The target is the peptidoglycan binding-like domain-containing protein from Arachnia propionica.

Target sequence: MNRRSVLKLAPIGVLGVGLAAANVSNASAWGGAPDWWTTEDTQWSMALFGFLGFDEIDGVYGPRTTEAVRNFQYQRNLAVDGIVGSATVDSITHVVMNVQDVVDVRMDGLAGPVTRQGVTDYQIRHGLTVTRFADYPTLAHMGKPFFRDMRGG

Starting minibinder sequence: MKSEEEKDEEIYEKVRKIQKKILHKYNKAYIKAYENGLPPPDKEVQKKIIEEVLKEHGLDEELIEKLLEAVDKYPGFGAILVKVRRALVEYFR

Co-folded model of the target and the binder:
Amino acid sequence: MNRRSVLKLAPIGVLGVGLAAANVSNASAWGGAPDWWTTEDTQWSMALFGFLGFDEIDGVYGPRTTEAVRNFQYQRNLAVDGIVGSATVDSITHVVMNVQDVVDVRMDGLAGPVTRQGVTDYQIRHGLTVTRFADYPTLAHMGKPFFRDMRGG
Amino acid sequence: MKSEEEKDEEIYEKVRKIQKKILHKYNKAYIKAYENGLPPPDKEVQKKIIEEVLKEHGLDEELIEKLLEAVDKYPGFGAILVKVRRALVEYFR
Repeated sequence: MNRRSVLKLAPIGVLGVGLAAANVSNASAWGGAPDWWTTEDTQWSMALFGFLGFDEIDGVYGPRTTEAVRNFQYQRNLAVDGIVGSATVDSITHVVMNVQDVVDVRMDGLAGPVTRQGVTDYQIRHGLTVTRFADYPTLAHMGKPFFRDMRGG
Repeated sequence: MKSEEEKDEEIYEKVRKIQKKILHKYNKAYIKAYENGLPPPDKEVQKKIIEEVLKEHGLDEELIEKLLEAVDKYPGFGAILVKVRRALVEYFR
């Protein structure tokens, strides 16, 4: 997917500071990524939003997964470190549950084949390009402008 | 006569209705804050939303209090939604 979003960026280039800064806080309940959170969970989540290809979900945290996570972190105004900690899992869970809400699948915050199919069905039903990703046009149609480049900064 | 799978699906549907209500109230507050250049709803707003929705659905006061305490300890609204979902699934079992 071509990411020409930099040409549409607002003049303010501050990363990870905005509204998300208030959520970088208490890790006592989640001292890092939860114990049950896997690399595959990360990869499915990145793929759901088009930061990773669905064919790149292999359970191995390699350079492509790292870059996908960095892109997600940038778009969510998190620290852009490529590391899936508690703040990143929190942010993923929030946006995945919002997609699951719209496509009427189980709202567990875990992206997977059922959520992917829900997005696909949504795209077909609403006459959108059937990318199978909750991409920017699809998220905009859902009324879910979660990502920085969708909101002009 | 219901199988375990059918009983679980009924529980998940009850929980999903509650989750949708919480998420929709939070999103409304989030959008309003964003439109006014304000930060996302803080933990006090999150607690108010959770308390209102759970009371509206007749949940035990003890469970509600435990979940409200969790809001202060979790990294953000996504994490608290996971906690709420898991607690509700247990509760309806």

All structures and binding outcomes here are computed predictions, not measurements.

Q: Does R16→K/K20→I, in the binder's first helix, do anything to binding at all?

A: Yes, it greatly weakens predicted binding, so the starting design remains the reference. Binder R16 and K20 both form salt bridges with target D104, and K20 also pairs with target D101. The variant shortens one positive side chain and makes the other hydrophobic, which probably suits this acidic patch poorly. It cannot be placed reliably on the target, and neither substitution can be blamed alone.

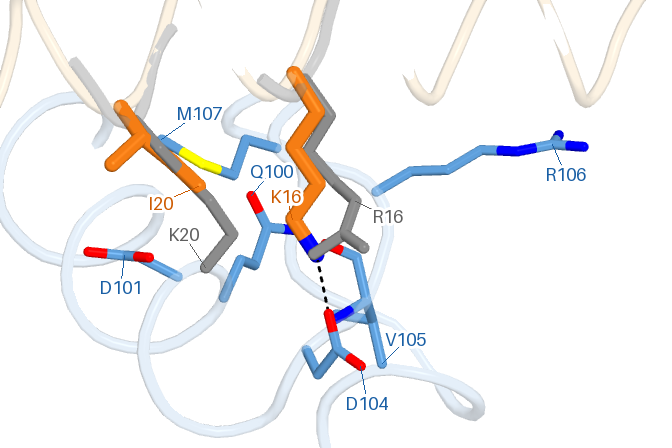
R16→K/K20→I near target D101, D104 and M107, with old side chains in gray, new ones in orange and target residues in blue. These views use one predicted model apiece and draw its polar contacts as dashes; a bond that most other predictions lack is treated as absent in the text.

Q: Is the E9→W variant a weaker or stronger partner for the target?

A: Weaker, the prediction suggests, and it is set aside. Binder E9, early in helix 1, forms a salt bridge with target R106. Tryptophan finds no lasting contact. Binder R85 now rests against R106, but that apparently does not replace the charge pairing.

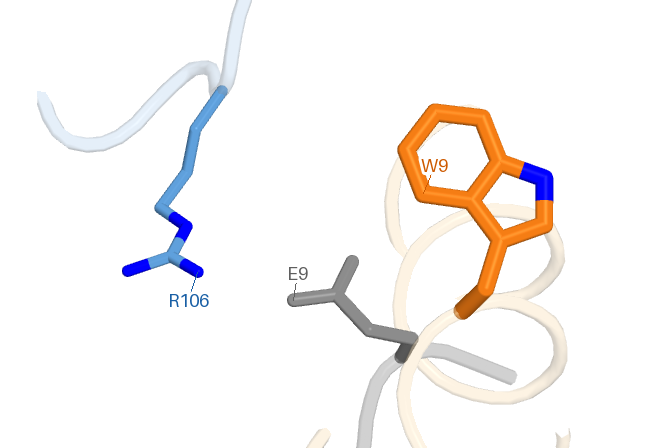
E9→W beside target R106.

Q: Does R86→L disrupt the binder's association with the target?

A: Yes, predicted association is weaker, and R86 stays. This helix 4 arginine lies against target W36, whereas leucine loses touch and the binder shifts. A long, positive side chain may suit the aromatic ring better than a shorter, branched one.

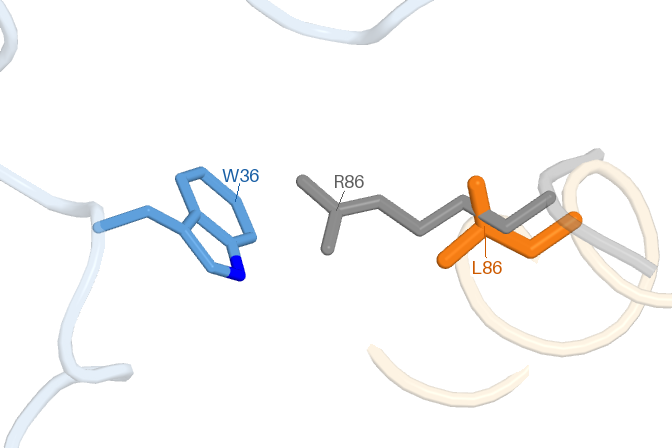
R86→L beside target W36.

Q: Does L23→M strengthen the binding of the binder to the target?

A: No, computed binding gets much weaker, so the reference stands. Binder L23, in helix 1, nestles against target N98 and D101. Methionine touches target M97 and N98 instead, and the salt bridge from binder E9 to target R106 disappears. Leucine's branched shape may fit better, though these modest changes do not fully explain so large a loss.

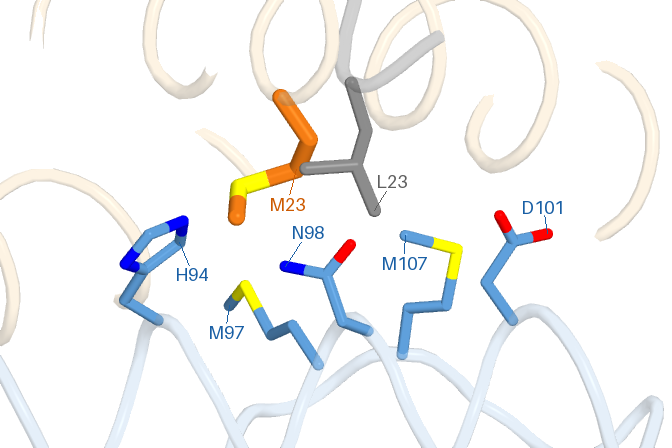
L23→M among target M97, N98 and D101.

Q: Does R86→V make any difference to binding?

A: Yes, it is predicted to weaken it, and valine is not kept. Like leucine, it fails to hold the contact with target W36. Binder R85 gains contact with target R106, but the backbone of binder G78 loses its hydrogen bond to target D90.

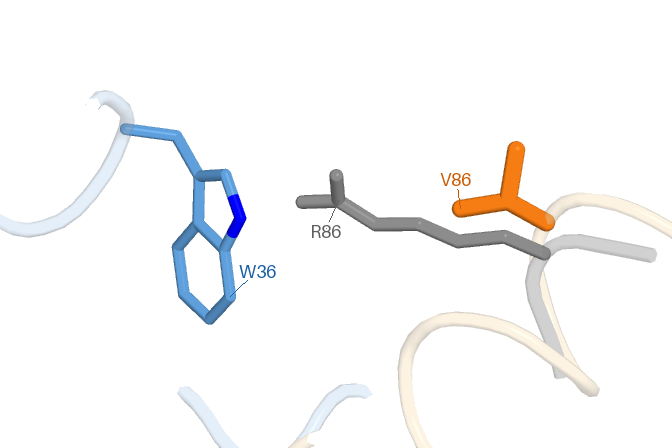
R86→V beside target W36.

Q: Does R86→M make the binder a weaker or stronger partner?

A: Weaker, as modelled, so arginine stays again. Methionine is long and flexible, yet it too fails to settle on target W36. Binder V82 also leaves that ring, and binder E9 loses its salt bridge to target R106. Arginine's charge or flat tip may matter here, beyond its greasy stem.

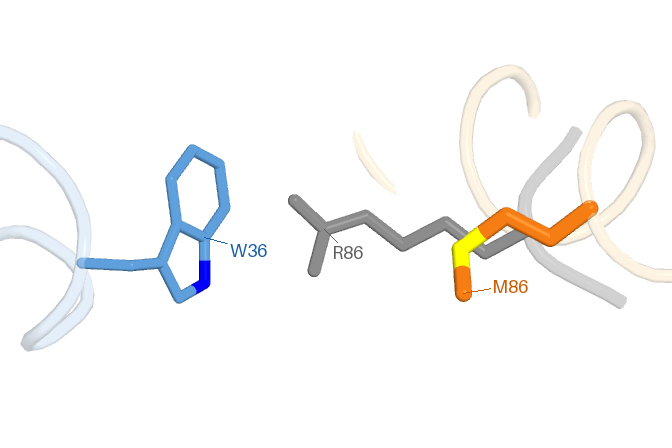
R86→M beside target W36.

Q: Does Q19→V/G78→P disrupt association with the target?

A: Yes, predicted association is severely disrupted, and the pair is dropped. In the reference, binder Q19 in helix 1 hydrogen-bonds to the backbone of target M107, and the backbone of binder G78 in helix 4 bonds to target D90. The variant has no dependable bound arrangement. Proline lacks a backbone NH to donate, making it a plausible culprit, but the substitutions are not tested separately.

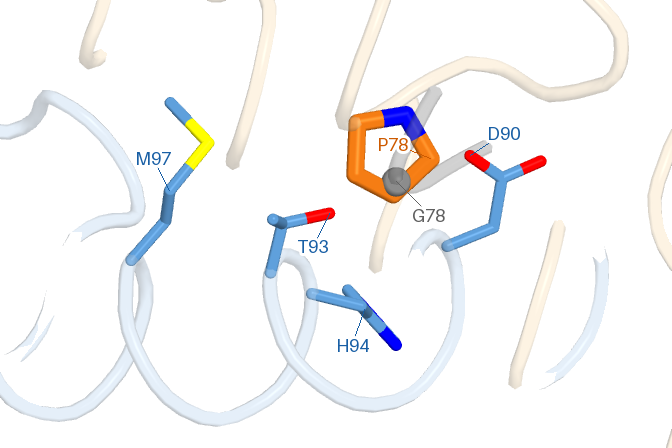
G78→P near target D90, T93, H94 and M97.

Q: Does Y12→Q strengthen binding to the target?

A: Yes, it strengthens predicted binding, and this variant becomes the reference. Both side chains reach from helix 1 to lie against target R106, but that arginine's salt bridge moves from binder E9 to binder D8. The slimmer, polar glutamine may let R106 settle more favorably along the helix.

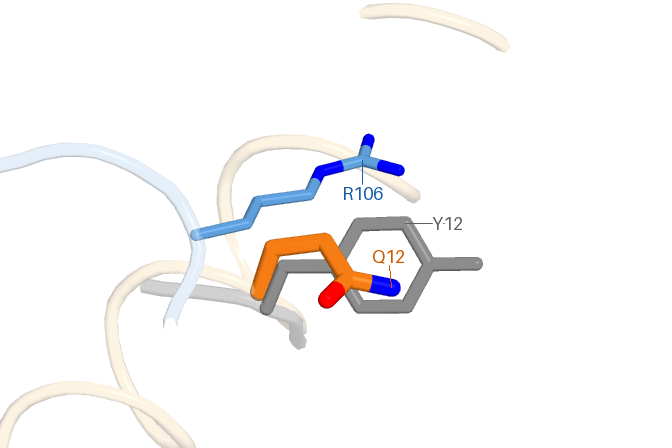
Y12→Q beside target R106.

Q: Does L38→F, in a binder loop, affect binding at all?

A: Yes, computed binding weakens, so L38 is retained. Neither side chain makes a persistent target contact, yet the binder shifts. Binder R16 loses its salt bridge with target D104, and binder L23 trades target D101 and M107 for M97. The effect seems indirect, and the contacts do not reveal how it arises.

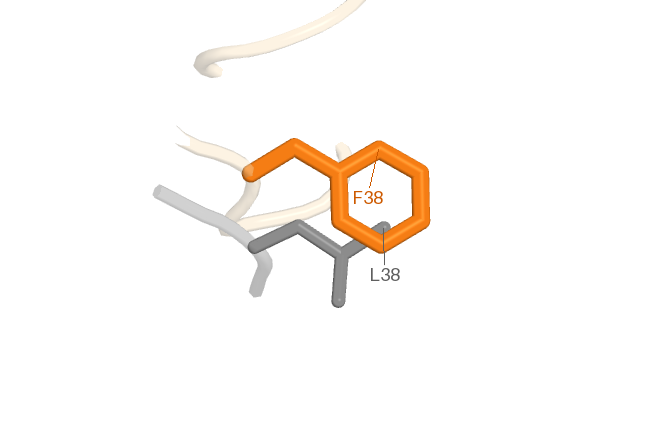
L38→F, with no target residue near enough to be drawn.

Q: Is the A79→L variant a weaker or stronger partner for the target?

A: Stronger, by prediction, and L79 joins Q12 in the reference. Binder A79, near the start of helix 4, touches target W30 and D90. Leucine keeps the backbone hydrogen bond to D90 and fits against target P34, W36, V89 and D90. It probably fills a largely hydrophobic space that alanine is too small to occupy.

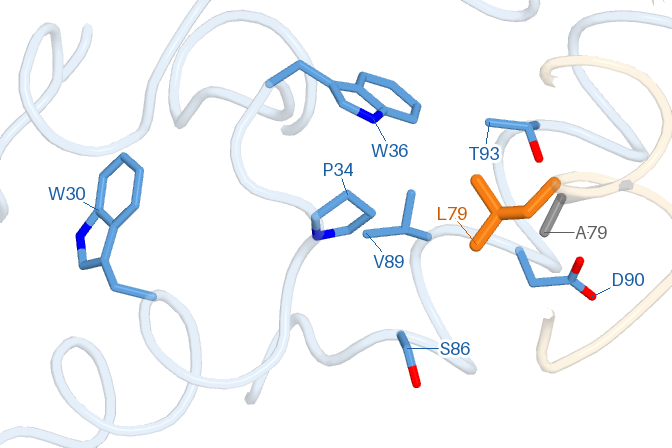
A79→L among target W30, P34, W36, V89 and D90.

Q: Does Q19→V/K20→R disrupt the binder's association with the target?

A: No, predicted association is promoted, and both substitutions enter the reference. Binder V19 gives up glutamine's hydrogen bond and only grazes target M97 and M107. Binder R20 keeps the salt bridge to target D101, loses the one to D104 and leans on M107. Meanwhile, binder R16 gains hydrogen bonds to the backbone of target Q100, D101 and V105.

That network may explain the gain, although neither substitution can take the credit alone. Since V19 is tolerated here, suspicion for the Q19→V/G78→P result falls further on proline.

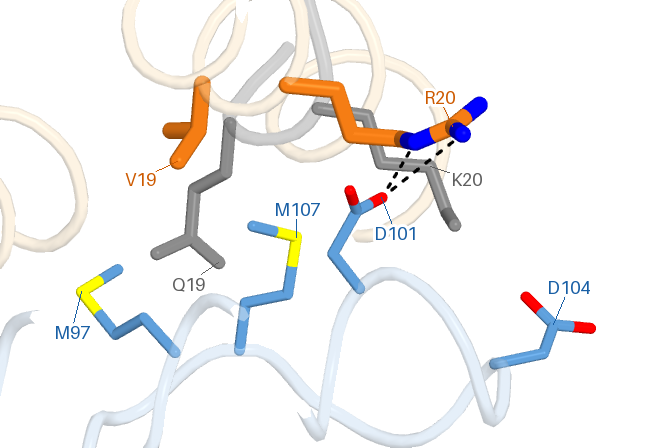
Q19→V/K20→R near target M97, D101, D104 and M107.

Q: Does G78→H strengthen the binder's hold on the target?

A: No, modelled binding gets weaker, and glycine stays. Histidine preserves the backbone bond to target D90 and adds packing against target D90, T93 and H94. However, the binder moves, and its R16 loses hydrogen bonds to the backbone of target Q100 and D101. Bulk at this close approach seems to gain local contact at the expense of helix 1.

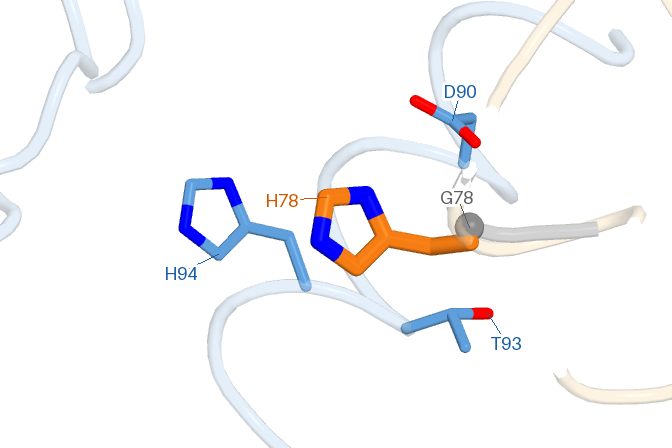
G78→H near target D90, T93 and H94, with the old binder overlaid on the new pose.

Q: Does R16→S do anything to binding?

A: Yes, it weakens predicted binding sharply, and the reference is unchanged. Binder R16 forms a salt bridge with target D104, lies against M107 and bonds to the backbone of Q100, D101 and V105. Serine maintains none of this, and the binder shifts. Arginine's reach, charge and hydrogen-bond donors probably make it an anchor.

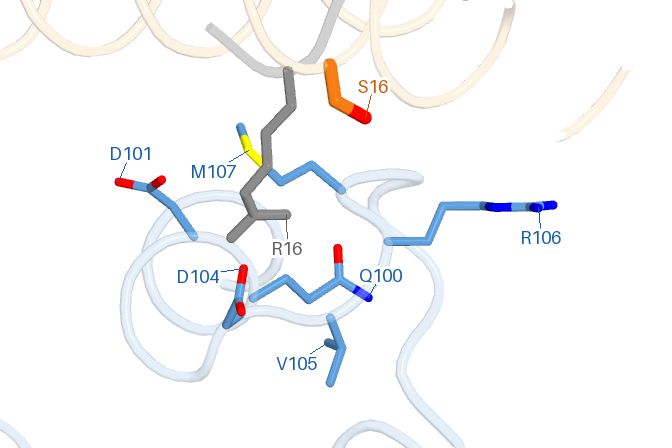
R16→S near target Q100, D101, D104, V105 and M107.

Q: Is the Y30→W/R85→M variant a weaker or stronger partner?

A: Much weaker, the prediction indicates, and neither substitution is kept. Binder Y30, in helix 1, hydrogen-bonds to target R76 and sits against target H94 and F146. Tryptophan, larger and lacking the hydroxyl, meets target L15 and G16 instead as the binder moves. In helix 4, methionine removes a positive charge near target R106 and touches target D108.

Binder R16 also loses bonds to the target backbone. Any relief of charge repulsion appears to be outweighed, but each substitution's share is unknown.

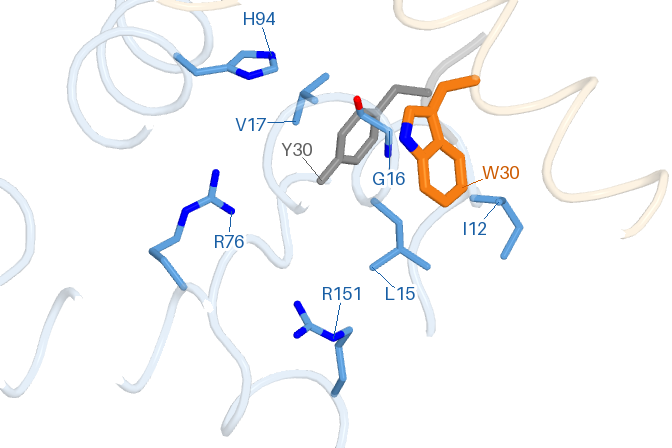
Binder Y30→W with target L15, G16, R76 and H94.

Q: Does Y34→P disrupt association with the target?

A: Yes, association is expected to weaken, so Y34 remains. This tyrosine, late in the binder's helix 1, rests on target R151, while proline holds no contact. Binder N27 also loses target F146, and added packing by binder P75 and L79 does not seem to compensate. Both the missing ring and proline's tendency to disturb helices could contribute.

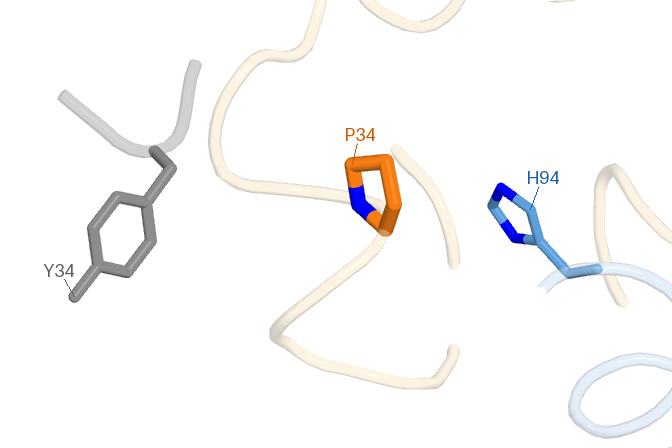
Binder Y34→P with target H94, the old binder superimposed on the new pose.

Q: Does R20→Y/K73→P strengthen binding to the target?

A: No, computed binding gets far weaker, and the pair is discarded. Binder Y20 still touches target D101 but cannot form arginine's salt bridge. In helix 3, the backbone hydrogen bond from binder K73 to target W30 vanishes with proline. Hydrogen bonds from binder N27 to target H94 and binder Y30 to target R76 go too. Either substitution, or both, could be responsible.

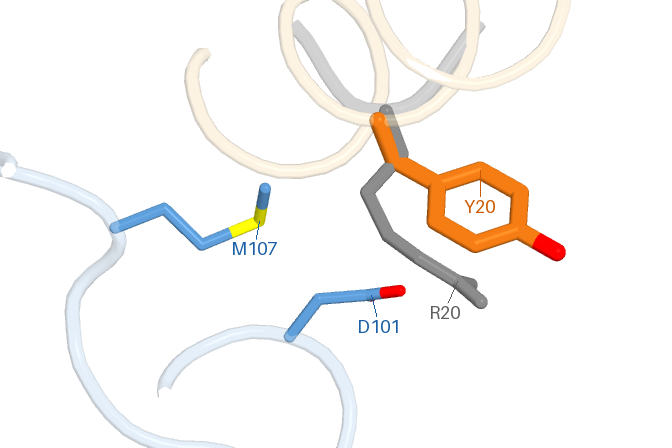
R20→Y near target D101 and M107, with the old binder overlaid on the new pose.

Q: Does R86→E change binding at all?

A: Yes, it greatly weakens predicted binding, and R86 is retained. In this reference, binder R86 only brushes target W36, so losing that contact hardly explains the result. Farther away, binder N27 and Y30 lose target F146, and Y30 loses its bond to target R76. Reversing the charge may alter the electrostatics within the binder or across the interface.

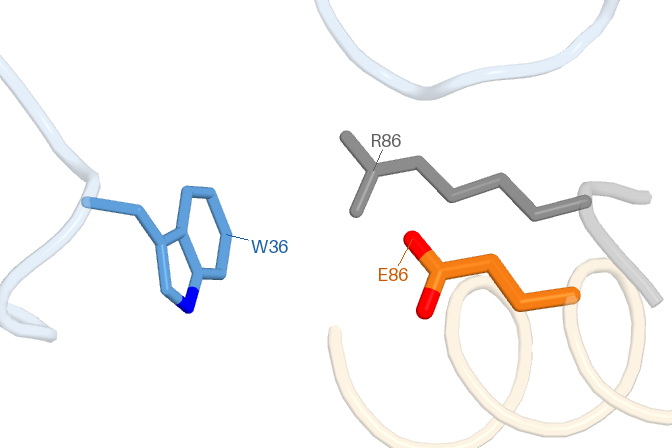
R86→E beside target W36.

Q: Which design comes out best overall?

A: The one carrying Y12→Q/Q19→V/K20→R/A79→L. Its predicted binding is far better than the starting design's, and its interface is modelled with confidence.

Final sequence: MKSEEEKDEEIQEKVRKIVRKILHKYNKAYIKAYENGLPPPDKEVQKKIIEEVLKEHGLDEELIEKLLEAVDKYPGFGLILVKVRRALVEYFR

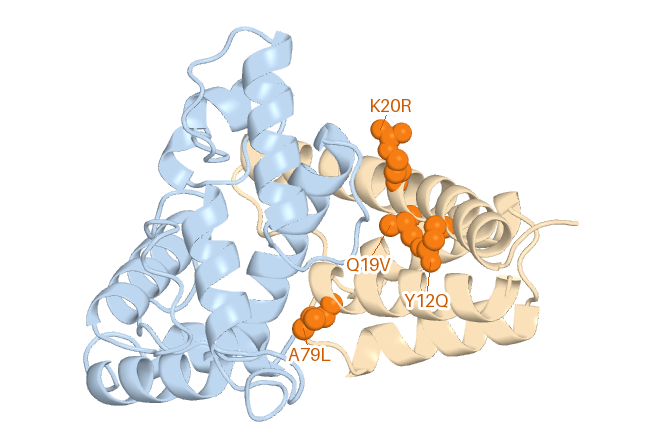
The whole final complex, with the target in pale blue, the binder in pale orange and the side chains changed by Y12→Q/Q19→V/K20→R/A79→L as orange spheres.

Q: What does this target want from a binder?

A: Along helix 1, the predictions favor long, positive side chains facing target D101 and D104: arginine at binder position 16, and arginine at 20 in combination with valine at 19. They prefer glutamine to tyrosine at 12, beside target R106, and leucine to methionine at 23. Farther along, the favored design keeps binder N27 and Y30 for hydrogen bonding and packing around target R76, H94 and F146, and binder Y34 against target R151.

At the start of helix 4, the predictions favor a binder backbone free to hydrogen-bond with target D90, with a tiny glycine at 78 and a hydrophobic leucine at 79 reaching target W36 and V89. Arginine at binder position 86 outperforms every replacement tried.

The predictions argue against shortening binder R16, placing tryptophan at 9 or phenylalanine at 38, and adding bulk at 78. Variants that introduce proline or remove the charge at 20 also fare worse, although most of that evidence comes from paired substitutions. Extra local contact seems of little value when it pulls the binder's R16 out of its network with the target.